Researcher: How does a binder grip a helix whose exposed leucines are flanked by charged side chains? That is the problem posed by this helix-turn-helix domain protein from Haliscomenobacter.

The target sequence is: MVDKNKAQDKYARAKAVLKSLNVDQYALADKLGIKQGPVSLALNGKNEKTFLRIVALLEKEYGIIPTDIFDDPQTVSQGLQEQLAEIKADLRKVLEELEALRKEVRG

The starting design, an 89-residue minibinder, is: SRAEIERDLREIRRLEFDQLILAMEVMGAGEEVIDRIRSMPDAAAAIEAARRIVLSAASTRRARRYARRIVRLRRRERRLRRRLRRLLQ

Predicted starting complex, target first:
Amino acid sequence: MVDKNKAQDKYARAKAVLKSLNVDQYALADKLGIKQGPVSLALNGKNEKTFLRIVALLEKEYGIIPTDIFDDPQTVSQGLQEQLAEIKADLRKVLEELEALRKEVRG
Amino acid sequence: SRAEIERDLREIRRLEFDQLILAMEVMGAGEEVIDRIRSMPDAAAAIEAARRIVLSAASTRRARRYARRIVRLRRRERRLRRRLRRLLQ
Repeated sequence: MVDKNKAQDKYARAKAVLKSLNVDQYALADKLGIKQGPVSLALNGKNEKTFLRIVALLEKEYGIIPTDIFDDPQTVSQGLQEQLAEIKADLRKVLEELEALRKEVRG
Repeated sequence: SRAEIERDLREIRRLEFDQLILAMEVMGAGEEVIDRIRSMPDAAAAIEAARRIVLSAASTRRARRYARRIVRLRRRERRLRRRLRRLLQ
């Protein structure tokens, strides 16, 4: 019943985030003040209310951007590539400013 | 694509190294210190060592402004690398 598109859905992305943070479902349940069962159901698409609470906790406790879970991977990838370009531009600007200052000192 | 992202990350590291070398020169670091940084075989370690030198030497208003800019850029880059690692796994 699980198809390949469902493996890339928001529930799969949430599980991938938890794995990268090394946070298990019992730890999540404890922080939420609920039992592990509802957490398991939420991560498998069977309890949306609890799923939203999980995403909110991931943002609050671990700094996870909710759109990294909710938006499709191509949209997220586009935004991250734009941020890479911004960092490169900022570094190039810093380099130019330092080169100009070096010329003034040695000039 | 994944290859493009990895290329951009390598370019960022190269730019970081170059700007830190220039910053050390502008701040008057000795040539022996700069040569030691240039000779380090691990680029990430070289960048961190250079960053520590620049941040510890930031004693003027201009140097402190530059140091704050370095700290902000490093935090942005670290956050971005974590998000990319999760996306590309």

Modeller: All structures and binding effects here are computed predictions, not laboratory measurements. The binder's first and fourth helices lie along the target's long C-terminal helix, covering a hydrophobic stripe from Leu80 to Leu101. Each trial is compared with the baseline, the best design so far.

Researcher: Is V26D/E77Y harmful or helpful to the complex?

Modeller: Very harmful, in the prediction. Binder Val26, on the first helix, rests against target Leu101 and Arg102, whereas Asp only grazes Leu101. On the fourth helix, Tyr77 reaches target Ile87 better than Glu did. Replacing a nonpolar contact with a charge may be the cost, but the two mutations are not separated.

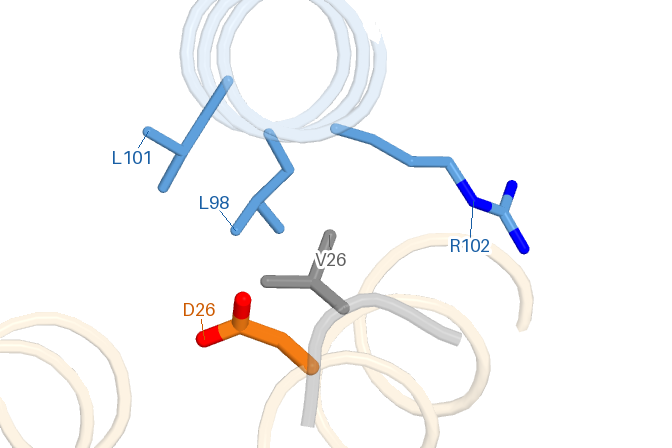
V26D beside target Leu98, Leu101 and Arg102, with the old side chain gray, the new one orange and target residues blue. These views use one predicted model apiece and draw its polar contacts as dashes; the text goes by what most predictions agree on, which may be fewer bonds.

Researcher: Tell me whether I12V hurts or helps binding.

Modeller: It is predicted to help, and Val12 enters the baseline. On the first helix, Ile12 touches target Ile87, Lys88 and Leu91; Val touches Leu84 and Lys88. Binder Glu77 and Leu80 now reach target Ile87, although some contacts elsewhere go. Removing a methyl group may let the helices settle together differently.

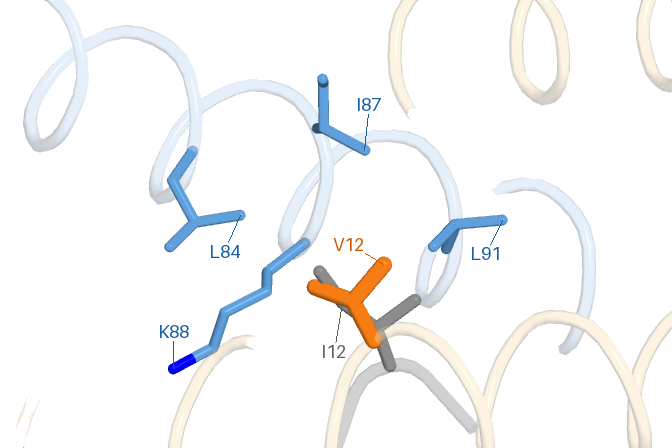
I12V with target Leu84, Ile87, Lys88 and Leu91.

Researcher: With L15E, is binding tightened or loosened?

Modeller: Loosened, by the look of the model. Binder Leu15, a turn further along, lies against target Leu91 and Arg92. Glu keeps only Leu91, and the salt bridge from binder Glu11 to Arg92 disappears. An acid near arginine sounds attractive, but this spot seems to need nonpolar surface.

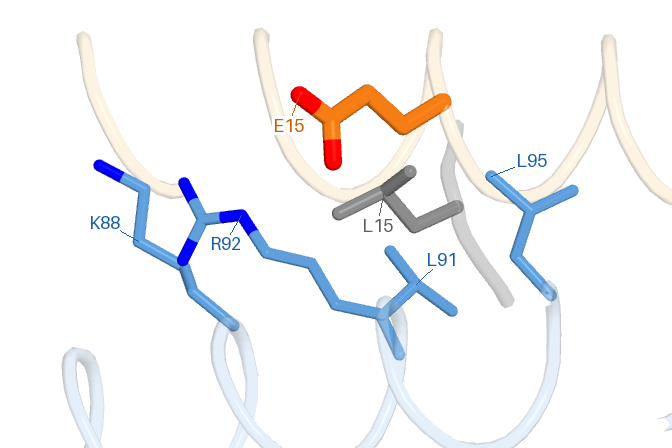
L15E with target Lys88, Leu91, Arg92 and Leu95.

Researcher: Does E16L do anything to binding?

Modeller: Yes, it is predicted to weaken it. Binder Glu16 and its Leu replacement both touch target Leu91, so the extra hydrophobicity brings no new partner. Binder Glu77 loses target Ile87, but the contacts offer no clear explanation.

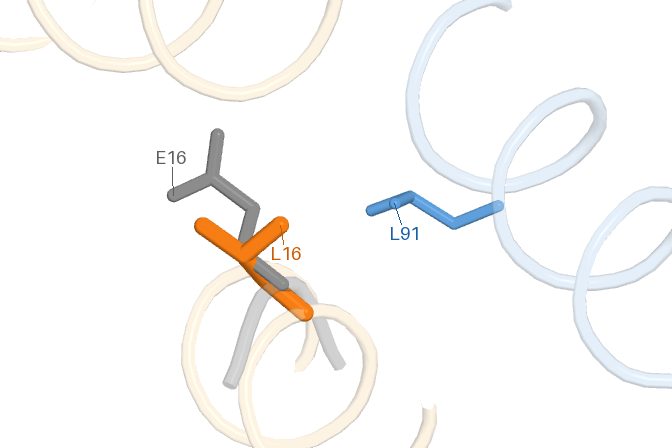
E16L next to target Leu91.

Researcher: Would L22Q harm or help the complex?

Modeller: It does substantial harm in the model. Binder Leu22, late in the first helix, nestles among target Leu95, Leu98, Glu99 and Arg102. Gln loses Arg102 and keeps the rest, which places a polar amide against leucines, probably without repaying the cost of shedding water.

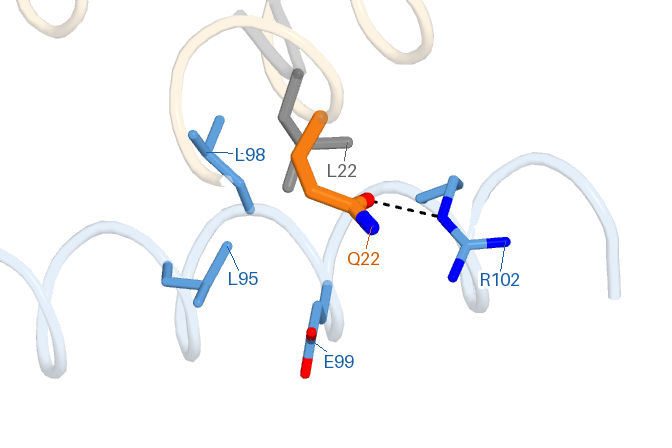
L22Q among target Leu95, Leu98, Glu99 and Arg102.

Researcher: And L22D, does that hurt or help?

Modeller: It hurts predicted binding badly. Asp holds no consistent contact with the target, giving up everything Leu22 had. It is short and charged, so it presumably cannot cover the target's leucines and may be repelled by its Glu99.

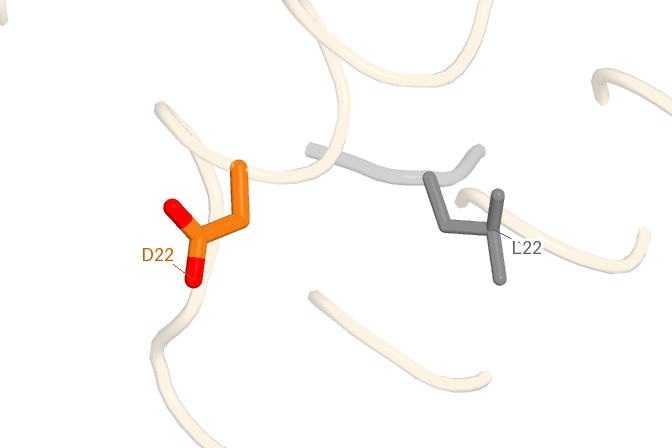
L22D, with the old binder overlaid on the new pose and no target residue near enough to draw.

Researcher: Does Q19M/R86Y tighten or loosen binding?

Modeller: It tightens it, the prediction suggests, and both mutations join the baseline. On the first helix, Gln19 touches target Leu95, while Met spans Leu91, Val94 and Leu95, as suits a flexible nonpolar chain. At the end of the fourth helix, Arg86 touches target Val17 and hydrogen-bonds to Ser20. Tyr instead lies against Val17, Ile64 and Asp68, hydrogen-bonding to that aspartate. Both look useful, but this trial cannot divide the credit.

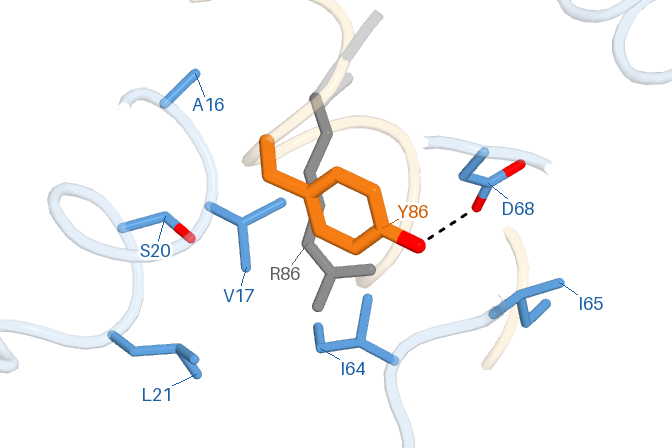
R86Y with target residues including Val17, Ser20, Ile64 and Asp68.

Researcher: Does L87K make any difference?

Modeller: Yes, computed binding is weaker. Binder Leu87, in the tail after the fourth helix, meets target Asp68, Val76 and Leu80. Lys keeps Val76 and Leu80 but loses Asp68 rather than pairing with it. That probably leaves an uncompensated charge beside a greasy patch.

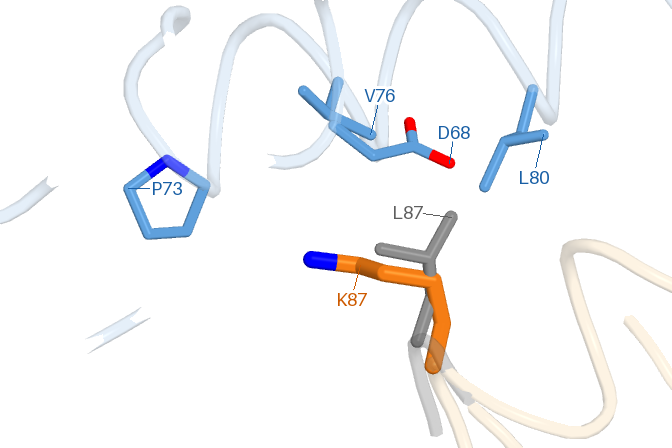
L87K with target Asp68, Pro73, Val76 and Leu80.

Researcher: Is L22F/R82N helpful or harmful?

Modeller: Strongly harmful, as modelled. Phe22 keeps leucine's contacts with target Leu98, Glu99 and Arg102 and adds Leu95. On the fourth helix, Arg82 only brushes target Gly63, while Asn touches Leu21 and hydrogen-bonds to the backbone of Tyr62. Those gains do not explain the result. The ring may fit poorly, or losing the arginine may matter.

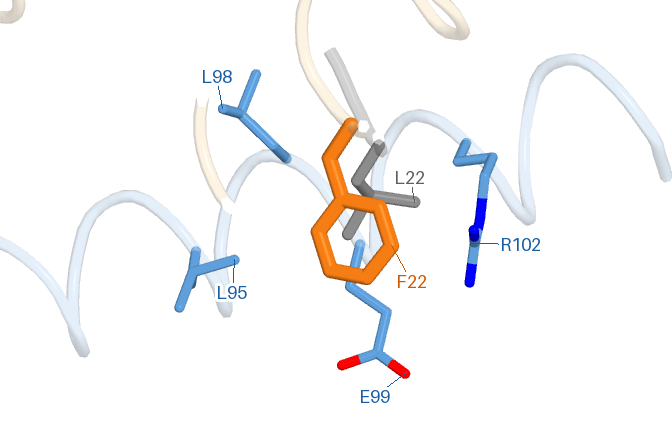
L22F among target Leu95, Leu98, Glu99 and Arg102.

Researcher: Say whether E16T helps or hurts.

Modeller: Neither, in the prediction, so Glu16 stays. The shorter Thr hardly reaches target Leu91, which Glu touches, but binder Leu73 picks up that contact. Given the Leu result, this position may prefer a polar residue without needing a charge.

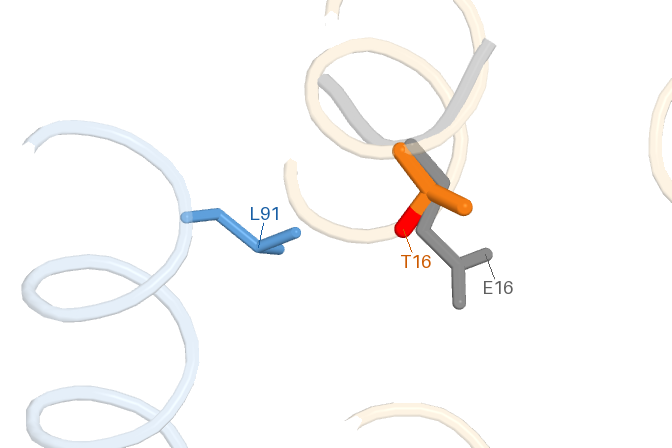
E16T near target Leu91.

Researcher: With L80K in the binder, is the grip tighter or looser?

Modeller: Looser, by the look of the prediction. Binder Leu80, on the fourth helix, sits against target Leu80, Gln83 and Leu84, and Lys reaches the same residues. Binder Leu87 loses target Leu80, and binder Ile5 shifts its contacts. The likely cost is a positive charge within a leucine cluster.

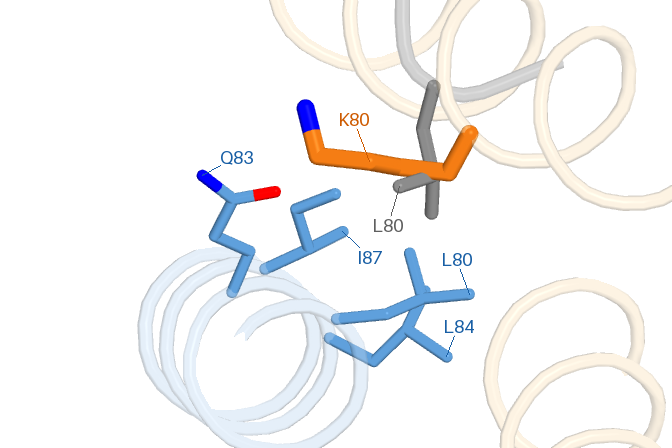
Binder L80K with target Leu80, Gln83, Leu84 and Ile87.

Researcher: Does Q89I affect binding at all?

Modeller: Yes, it is expected to strengthen it, and Ile89 goes into the baseline. Gln89, the binder's terminal residue, only skims target Ala16, Lys19 and Ser20. Ile lies elsewhere, against Pro73 and Ser77, and binder Ile5 gains target Ser77, Leu80 and Gln81. Some other contacts go, but a nonpolar side chain plausibly anchors the tail on the proline ring.

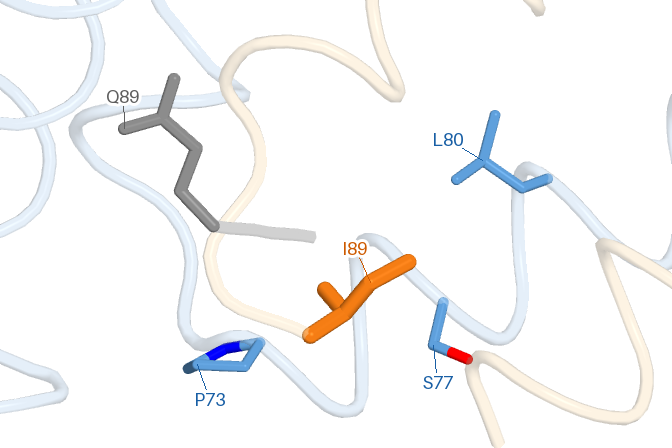
Q89I with target Pro73, Ser77 and Leu80, the old binder overlaid on the new pose.

Researcher: Is R83H harmful or helpful?

Modeller: Very harmful, the model says. Binder Arg83, on the fourth helix, runs past target Ile65 and Leu80, forms a salt bridge with Asp68 and hydrogen-bonds to Gln83. His keeps only Ile65, and binder Tyr86 also loses its hydrogen bond to Asp68. Shorter and mostly uncharged, histidine apparently cannot sustain this network.

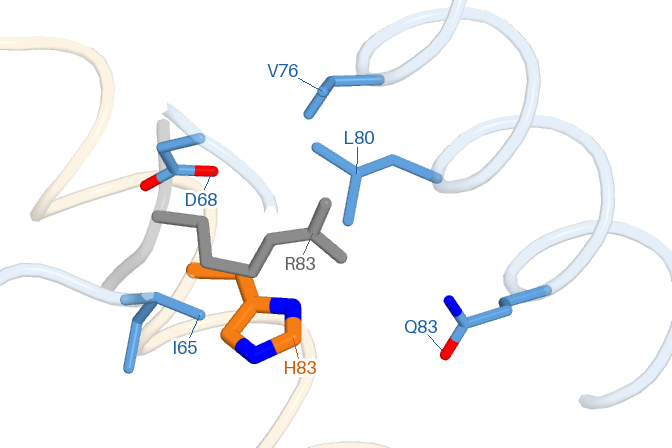
R83H with target Ile65, Asp68, Val76, Leu80 and Gln83.

Researcher: Tell me whether L15F/L88M hurts or helps.

Modeller: Neither; predicted binding is about level, and the baseline stands. Phe15 keeps target Leu91 and Arg92 but drops Lys88, and binder Glu11 loses its salt bridge to Arg92. In the tail, Met88 keeps leucine's contacts with target Ala12, Arg13 and Ala16 but not Ala7. Both swaps preserve nonpolar character, which may be why the pair is tolerated, though opposing effects could cancel.

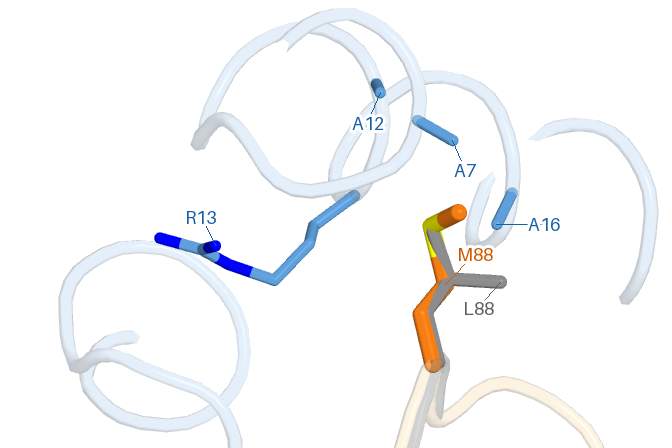
L88M with target Ala7, Ala12, Arg13 and Ala16.

Researcher: With A23Y/L87Y, is binding tightened or loosened?

Modeller: Greatly loosened, according to the prediction. On the first helix, Tyr23 makes only glancing contact with target Leu98, as Ala did. Tyr87 keeps target Asp68 but leaves Val76 and Leu80 for Arg13 and Val17. Binder Val12 and Glu16 also lose target Leu91. Either ring could be disrupting the fit.

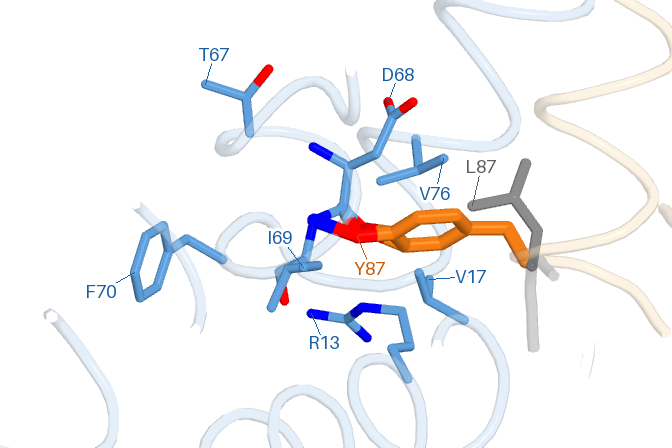
L87Y with target residues including Arg13, Val17, Asp68 and Val76.

Researcher: Does Y86R do anything to binding?

Modeller: Yes, it weakens it sharply in the model. Arg86 touches target Ser20 and Ile64, giving up tyrosine's contact with Val17 and its hydrogen bond to Asp68. Binder Leu87 loses target Val76 and Leu80, and binder Leu88 loses Arg13, so the ring appears to hold the tail in place. This reversal isolates Tyr86 as valuable in the current baseline, while Met19's own contribution remains unknown.

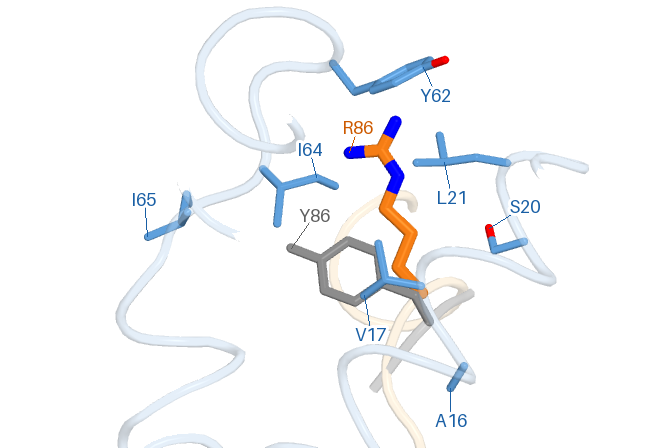
Y86R with target residues including Val17, Ser20, Tyr62 and Ile64.

Researcher: Which design comes out best overall?

Modeller: The one carrying I12V/Q19M/R86Y/Q89I. It is predicted to bind far better than the start, with a confidently modelled interface.

Its sequence is: SRAEIERDLREVRRLEFDMLILAMEVMGAGEEVIDRIRSMPDAAAAIEAARRIVLSAASTRRARRYARRIVRLRRRERRLRRRLRYLLI

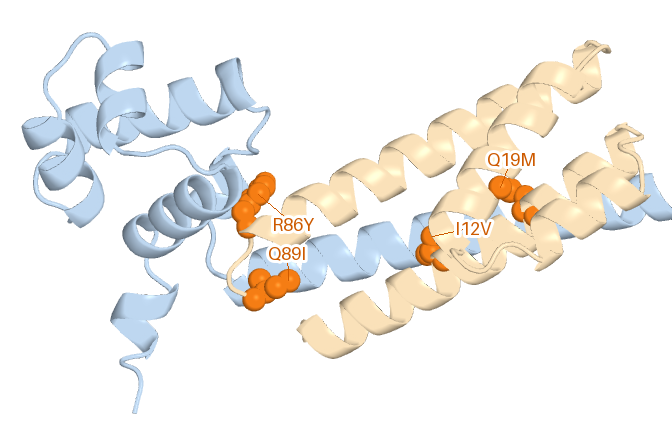
The whole final complex, with the target pale blue, the binder pale orange and side chains that differ from the start as orange spheres.

Researcher: So what does this target want from a binder?

Modeller: The predictions favor nonpolar side chains along its leucine stripe: a compact Val at binder position 12, Leu at 15 and 80, and especially Leu at 22, facing target Leu95 and Leu98. Met19 and Val26 fit that pattern, with less direct evidence. Polar partners line the edges, where binder Glu11, Glu25, Arg69 and Arg76 form salt bridges and position 16 seems best left polar.

Around target Asp68, the predictions favor Arg83 and Tyr86, which combine nonpolar contact with a salt bridge or hydrogen bond. They also favor a hydrophobic tail, with Leu87 against target Val76 and Leu80, Leu88 against Ala12 and Ala16, and Ile89 against Pro73. They argue against charges at binder positions 15, 22, 80 and 87, even with an opposite charge nearby, against an amide at 22, and against assuming that a larger or greasier side chain will fit better.